# Side-chain swaps in a minibinder against 2-octaprenyl-6-methoxyphenyl hydroxylase

The target was 2-octaprenyl-6-methoxyphenyl hydroxylase from Enterobacterales.

Target sequence: MSVIIVGGGMNGATLALAISHLTRGQLPVHLVEAVAPHTTNHPGFDSRAIALAQGTCQQLSRIGIWQAIAECATAIKTVHVSDRGHAGFVTLDAHDYRIDALGQVVELHDVGLRLFRLLQDAPGVTLHCPARVANVEPQ

Starting binder: DRDRIEDFLVVEEDGFMHIYRREVRRRPLRNLRRFRPRRGWEHRRFRQDDDFGRNLSIMLDFVRSLIN

Predicted complex (target, then binder):
């Protein structure tokens, strides 16, 4: 049994690493990515920043990914929520929930570099990059 | 050689994560550029969300299903 993943963006790279971690490298994974990870033009890892809820960060930690990303993350301690049609707003604070952070902000370019570094060392994962899957029917 | 091997192909396309599954005879993976899903493949798809946390939960459920 094996898994072939076409596309090494945020989802595909994370899936490959999750399989490697949770199967301890016993399930072969082939990740096929057309764009080299060190380029500034990788469409899945551009200059955008995204917010990851604290629960998401914990799930990434349980599969061995978060530790590589954490050094480039910025903690979210407070969120101000307002609604255009209402007179007030709500402030959410991590301290009120007895947690260190509500979530983390990461830049996708930084995430991409770290995910690909992890992929190169991940047991059971073969990275095919740069490579593409052609439209040829297997027989 | 008649060993049975179950393979999965995961493709991101059209805002979905497509998971294709088939039972195959044992074969080494020699050239991924020639792989294409065909009749007899079980197909599931999951709409991808801009919220990575949702996508991660779906992927982890899939991975756990491979272990069980």
């Amino acid at each position: 049994m094996s898994v072939i993943i076409v596309g090494g963006g945020m989802n595909g790279a994370t899936l490959a690493l999750a399989i490697s971690h949770l199967t301890r490298g016993q399930l072969p994974v082939h990740l096929v990515e057309a764009v080299a990870p060190h380029t500034t033009n990788h469409p899945g890892f551009d200059s955008r920043a995204i917010a990851l809820a604290q629960g998401t960060c914990q799930q990434l930690s349980r599969i061995g990914i978060w530790q590589a990303i954490a050094e480039c993350a910025t903690a979210i301690k407070t969120v101000h929520v307002s609604d255009r049609g209402h007179a007030g707003f709500v402030t959410l604070d991590a301290h009120d929930y007895r947690i260190d952070a509500l979530g983390q902000v990461v830049e996708l370019h930084d995430v991409g570099l770290r995910l690909f570094r992890l992929l190169q060392d991940a047991p059971g994962v073969t990275l095919h990059c740069p490579a593409r899957v052609a439209n040829v029917e297997p027989q | 050689d008649r060993d049975r091997i179950e393979d999965f192909l995961v493709v991101e396309e059209d805002g979905f994560m497509h998971i294709y599954r088939r039972e195959v005879r044992r074969r080494p993976l020699r050239n991924l550029r020639r792989f294409r899903p065909r009749r007899g493949w079980e197909h599931r798809r999951f709409r991808q969300d801009d919220d990575f946390g949702r996508n991660l939960s779906i992927m982890l459920d899939f991975v756990r299903s491979l272990i069980n």

All structures and binding outcomes here were predicted by computer, and none was measured in an assay.

## The first strand, the helix and the arginine-rich loop

The first variant was F8Y/V63I. On the binder's first strand, F8 lay against target M1 and V3 and made backbone hydrogen bonds with S2 and I4. On the binder's helix, V63 touched target A18, I19 and L22. The pair was predicted to be neutral, so the starting design remained the baseline. Y8 reproduced the phenylalanine's contacts. The isoleucine additionally reached target L15, but binder L60 lost target I63, and binder I67 lost target L22 and T23, which may have offset the gain.

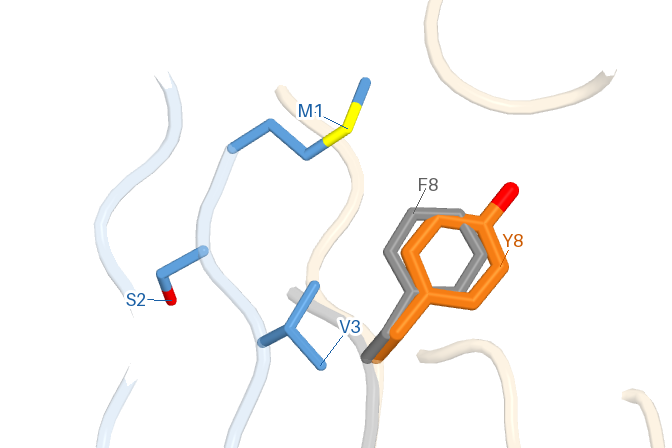
F8Y beside target M1, S2 and V3, with the old side chain gray, the new one orange and target residues blue. Only one of the repeated predictions is pictured each time, with dashes for its possible hydrogen bonds; the text goes by what most predictions agree on, which may be fewer bonds.

R34W/R36I replaced two loop arginines that only grazed the target, R34 at E137 and R36 at N135 and E137. Predicted binding was about the same, and neither swap was kept. W34 brushed target V133 and V136, and I36 brushed V136. Hydrophobic side chains generally help when they become buried, and these probably stayed too exposed.

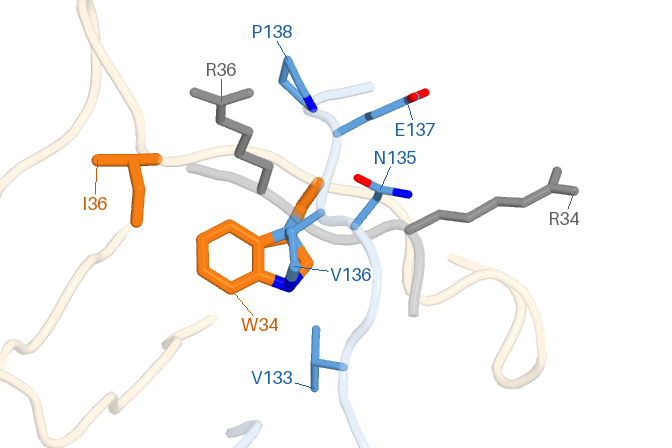
R34W/R36I near target V133 and N135 through P138, with the old binder overlaid on the new pose.

E12F changed a first-strand glutamate that hydrogen-bonded to target N11. This variant outperformed the baseline in silico by a wide margin and took its place. F12 packed against target I5, G7, G8, N11, G12 and L15, and its backbone hydrogen-bonded to V6. Glycines have no side chain, so a cluster of them can leave room for a flat ring to lie directly on the backbone. The phenylalanine likely filled such a space, with target I5 and L15 supplying nonpolar walls poorly suited to a carboxylate.

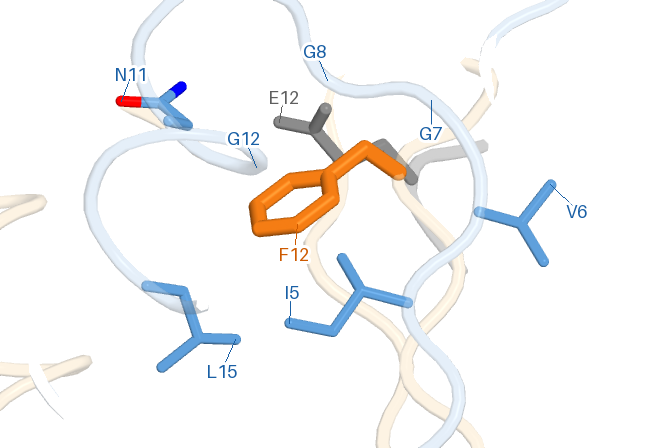
E12F among target I5, V6, G7, G8, N11, G12 and L15.

With F12 in place, R34E/R36L altered the loop, where R34 now skimmed target N135 and R36 had no stable partner. The predicted effect was negligible, and the baseline stood. E34 made no lasting contact, while L36 rested on target V133 and binder F35 picked up target I4. This extra packing was apparently too peripheral to matter.

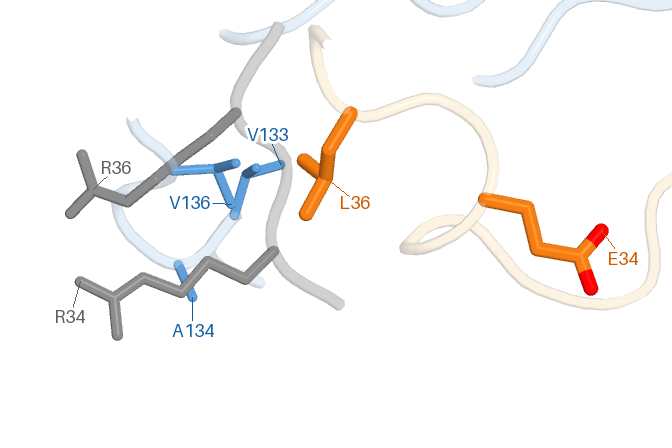
R34E/R36L near target V133, A134 and V136, with the old binder superimposed on the new pose.

R34D/R38Y replaced the same lightly engaged R34, along with R38, which had no consistent contact in this baseline. The combination was computed to be unfavorable and was dropped. Neither new side chain settled on the target. Elsewhere, binder F46 gained target N11 and binder V63 lost target A18. These small shifts did not clearly explain the loss, and the two swaps could not be judged separately.

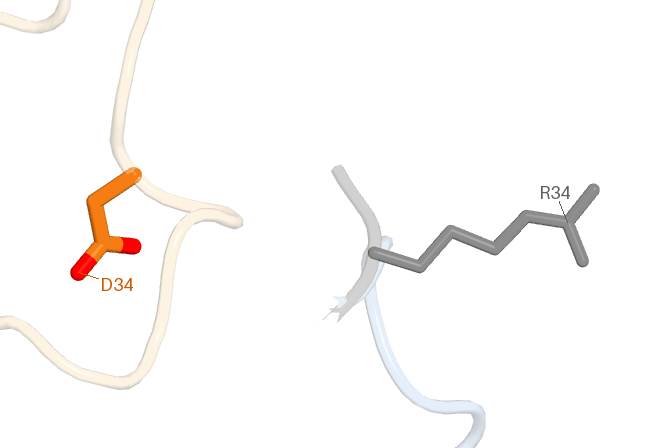
R34D with the old binder overlaid on the new pose and no target residue near enough to draw.

V63R put a charged side chain on the helix, where valine sat against target A18, I19 and L22. Predicted binding was weaker, so valine stayed. The arginine touched the same residues and binder L66 gained target I19, but binder F12 lost target L15. Since isoleucine had been tolerated here alongside F8Y, the likely problem was fitting a long, charged group onto a nonpolar patch.

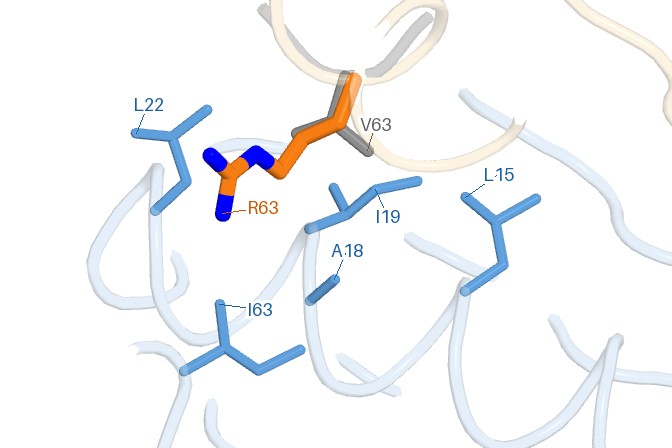
V63R facing target L15, A18, I19, L22 and I63.

F12I/R34D exchanged the ring lying among target I5, L15 and the glycines, together with the arginine that skimmed target N135. It was predicted to be strongly deleterious and was not kept. I12 retained the backbone bond to target V6 but packed only on N11. D34 found no partner, and binder E6 gained target M1. A short, branched side chain probably could not cover the surface that the ring had, although R34D may have added to the loss.

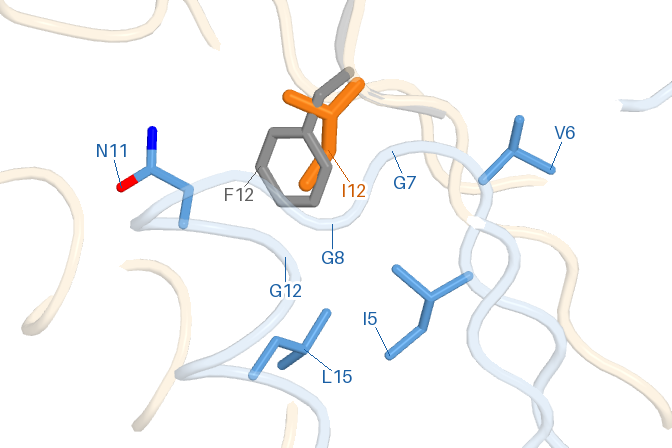
F12I beside target I5, V6, G7, G8, N11, G12 and L15.

## Along the strands and across the helix

D7V replaced a first-strand aspartate that hydrogen-bonded to target S2. The predicted effect was positive, and V7 joined F12 in the baseline. The valine made only glancing contact with target S2 and I4, and binder V63 lost target A18, so added packing hardly accounted for the result. Valine favors strand geometry much more than aspartate does, and it may have steadied the segment that paired with the target's strand.

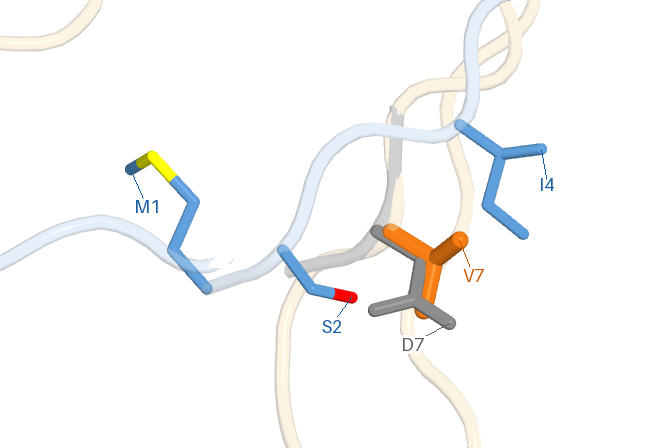
D7V next to target M1, S2 and I4.

S57P changed a helix serine with no persistent target contact. It performed on a par with the baseline in silico and was left out. P57 just reached target Q59, and binder V63 regained target A18. Proline often strains a helix because it lacks a backbone NH, and the contacts did not show why it was tolerated here.

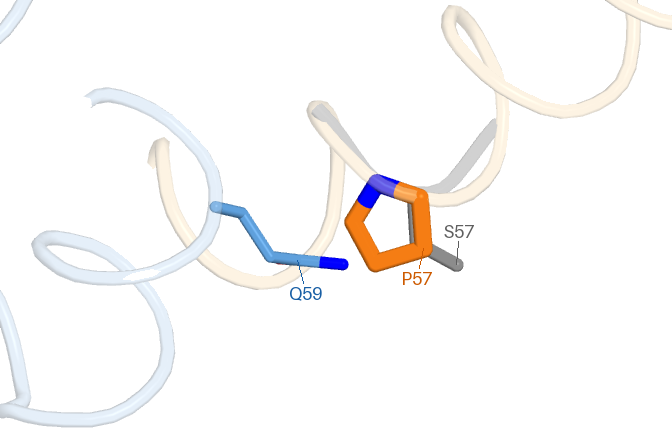
S57P near target Q59.

On the second strand, Y20W replaced a tyrosine that leaned on target P138. The swap was predicted to be neutral, and tyrosine was retained. The tryptophan held no steady contact with the target, which suggested that touching P138 had contributed little.

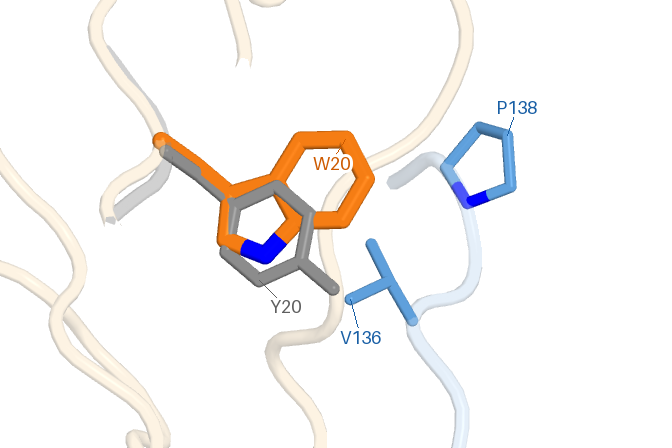
Y20W near target V136 and P138.

R33Y changed a loop arginine that did not engage the target. Predicted binding hardly moved, and the baseline was unchanged. Yet Y33 packed on target V32, H128, A131, R132 and V133, hydrogen-bonded to H128 and made a backbone bond with A134. Binder R27 also reached target Q139, and binder R34 formed a backbone bond with target N135. The cost of ordering a flexible loop and stripping water from polar groups may have consumed what these contacts offered.

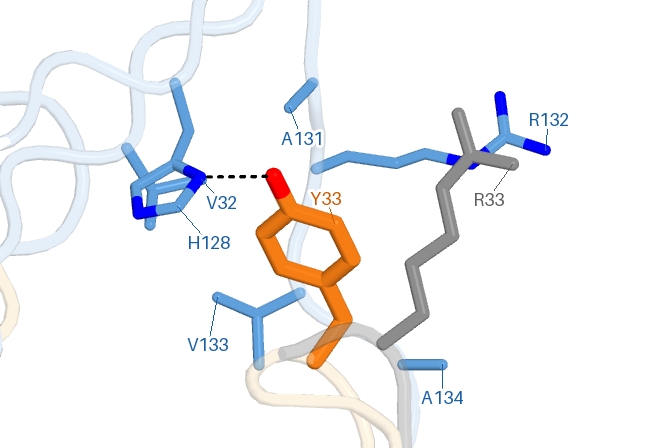
R33Y with target V32, H128 and A131 through A134.

In the helix, M59N replaced a methionine lying across target N11, T14 and L15. The computed effect was neutral, so methionine stayed. N59 hydrogen-bonded to target T14 and to the backbone of N11 while still touching L15. Binder N55 gained contact with target N11 as binder F52 lost it. At this partly polar site, hydrogen bonds plausibly made up for reduced nonpolar packing.

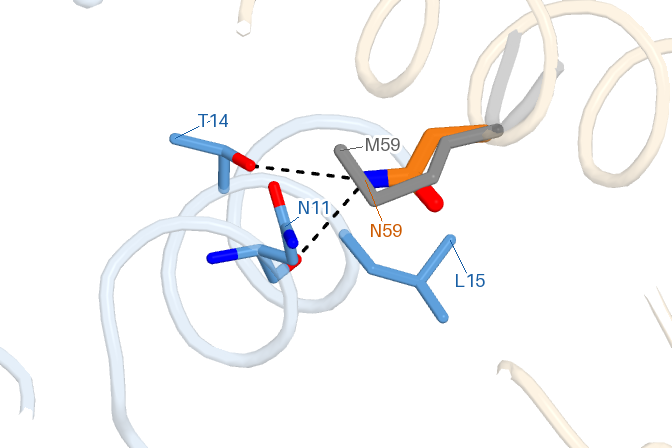
M59N against target N11, T14 and L15.

H43L altered a third-strand histidine that had no regular partner on the target. The variant roughly matched the baseline in silico and was not carried forward. Leucine did not engage the target either, while binder V7 gained target I4 and binder F8 lost target V3. The position seemed to lie outside the working interface.

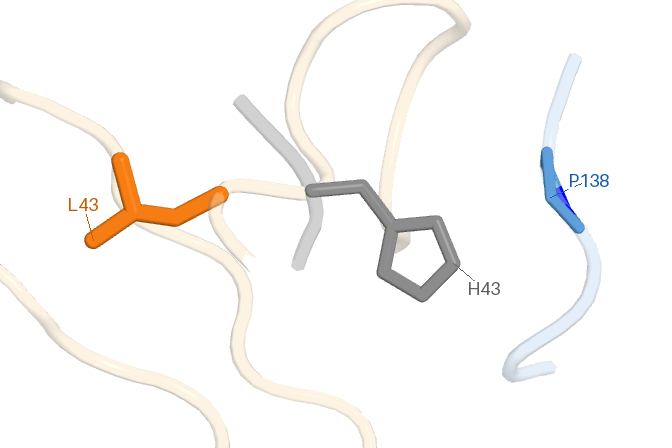
H43L with target P138.

## The loop and first strand against the target's sheet

L32F enlarged a loop leucine that had no stable target contact in the current baseline. It was predicted to be neutral, and the baseline stood. F32 packed on target I4 and the stretch from V133 to V136, with backbone bonds to V133 and A134. As with R33Y, a much richer set of loop contacts brought no predicted gain, perhaps because the loop had to rearrange to make them.

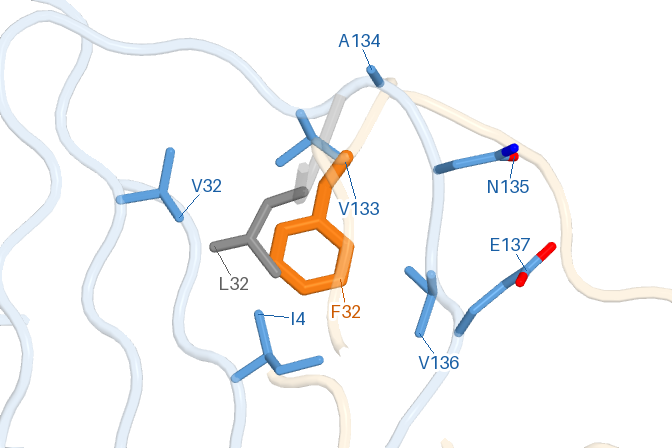
L32F beside target I4, V32 and V133 through E137.

L32F/P37D combined that swap with the replacement of a loop proline, which likewise lacked a steady contact. Together they were predicted to be beneficial, and both entered the baseline. F32 now sat differently, against target I4, V32, H128 and V133, and binder R36 gained target A134. D37 lay close to target E137, a like-charge pairing that would normally repel. Since L32F alone had been neutral, removing the proline may have let the loop seat the ring more comfortably. P37D was never tried alone, so whether it needed F32 remained open.

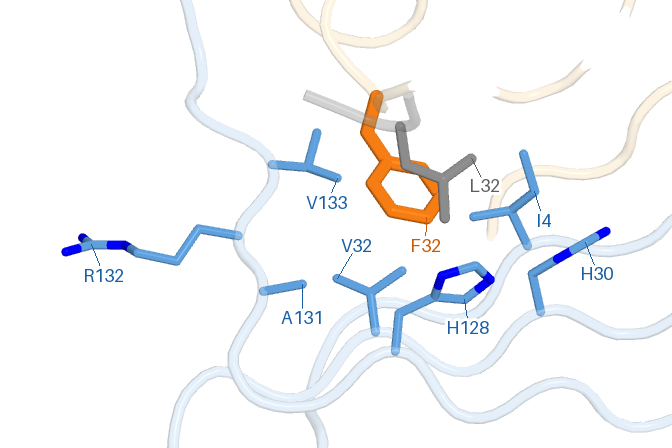
L32F in the L32F/P37D variant, among target I4, H30, V32, H128 and V133.

F35V/R38E changed two residues of the same loop, where F35 now rested on target I4 and R38 hydrogen-bonded to target N135. The variant underperformed in silico and was set aside. Neither replacement held on to the target. Binder F32 also lost target I4 and V32, and binder L29 lost target H30. The smaller valine may have removed support for F32, or another acid beside D37 may have been repelled by target E137, but the paired swap could not distinguish these explanations.

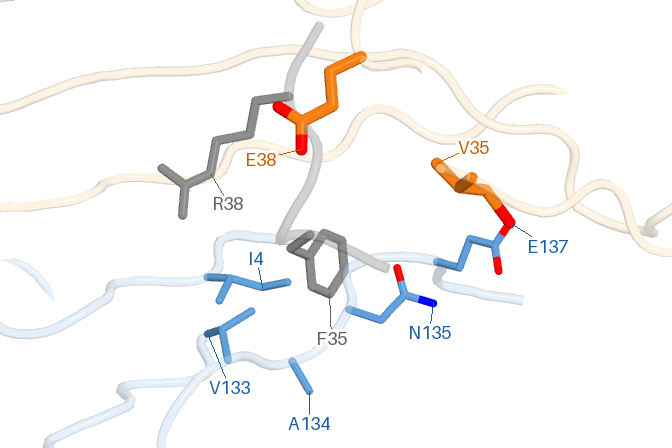
F35V/R38E near target I4, V133, A134, N135 and E137.

V10L/F12H altered the first strand. V10 touched target I5 and L15 and made backbone bonds with I4 and V6, while F12 covered the glycine-rich patch. Predicted binding was far weaker, and the baseline was retained. Both positions kept their backbone bonds, but L10 lost target L15 and H12 packed only on target N11. Binder R36 and F52 lost target A134 and N11, respectively, although binder V7 gained target I4. The smaller, more polar histidine lost the same contacts as isoleucine had, making position 12 the likelier cause, though V10L could have contributed.

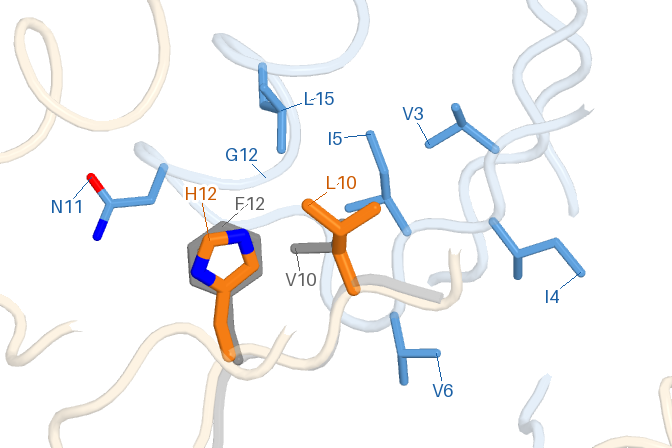
V10L/F12H along target V3 through V6, with N11, G12 and L15.

## What the predictions favored at this interface

The best design overall carried D7V/E12F/L32F/P37D. It far outperformed the starting binder in silico, and its interface was predicted with confidence.

Final binder: DRDRIEVFLVVFEDGFMHIYRREVRRRPLRNFRRFRDRRGWEHRRFRQDDDFGRNLSIMLDFVRSLIN

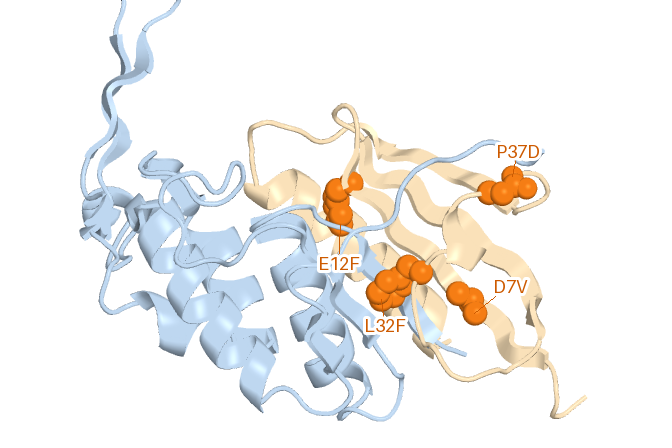
The final complex, with the target pale blue, the binder pale orange and side chains that differ from the start as orange spheres.

The predictions favored a binder strand paired with target S2, I4 and V6 through the backbones of positions 6, 8, 10 and 12. The clearest side-chain preference was phenylalanine at 12, covering the target's glycines between I5 and L15. Designs with glutamate, isoleucine or histidine there all had much weaker predicted binding, although the latter two carried a second swap. At position 7, valine was preferred to aspartate despite the loss of a hydrogen bond.

The binder's helix presented a nonpolar face of F52, L56, M59, L60, V63 and I67 to the target's helices. The predictions tolerated asparagine at 59, where hydrogen-bond partners were available, but disfavored arginine at 63, where the opposing surface was hydrophobic.

In the loop, the favored arrangement combined F32 with D37 and kept F35 and R38, placing both rings on target I4. Both variants that replaced R38 and added an acid to the loop had weaker predicted binding, so those combinations looked best avoided. Extra loop contacts were often neutral, and the predictions rewarded a well-fitted ring beside the paired strand far more than contact for its own sake.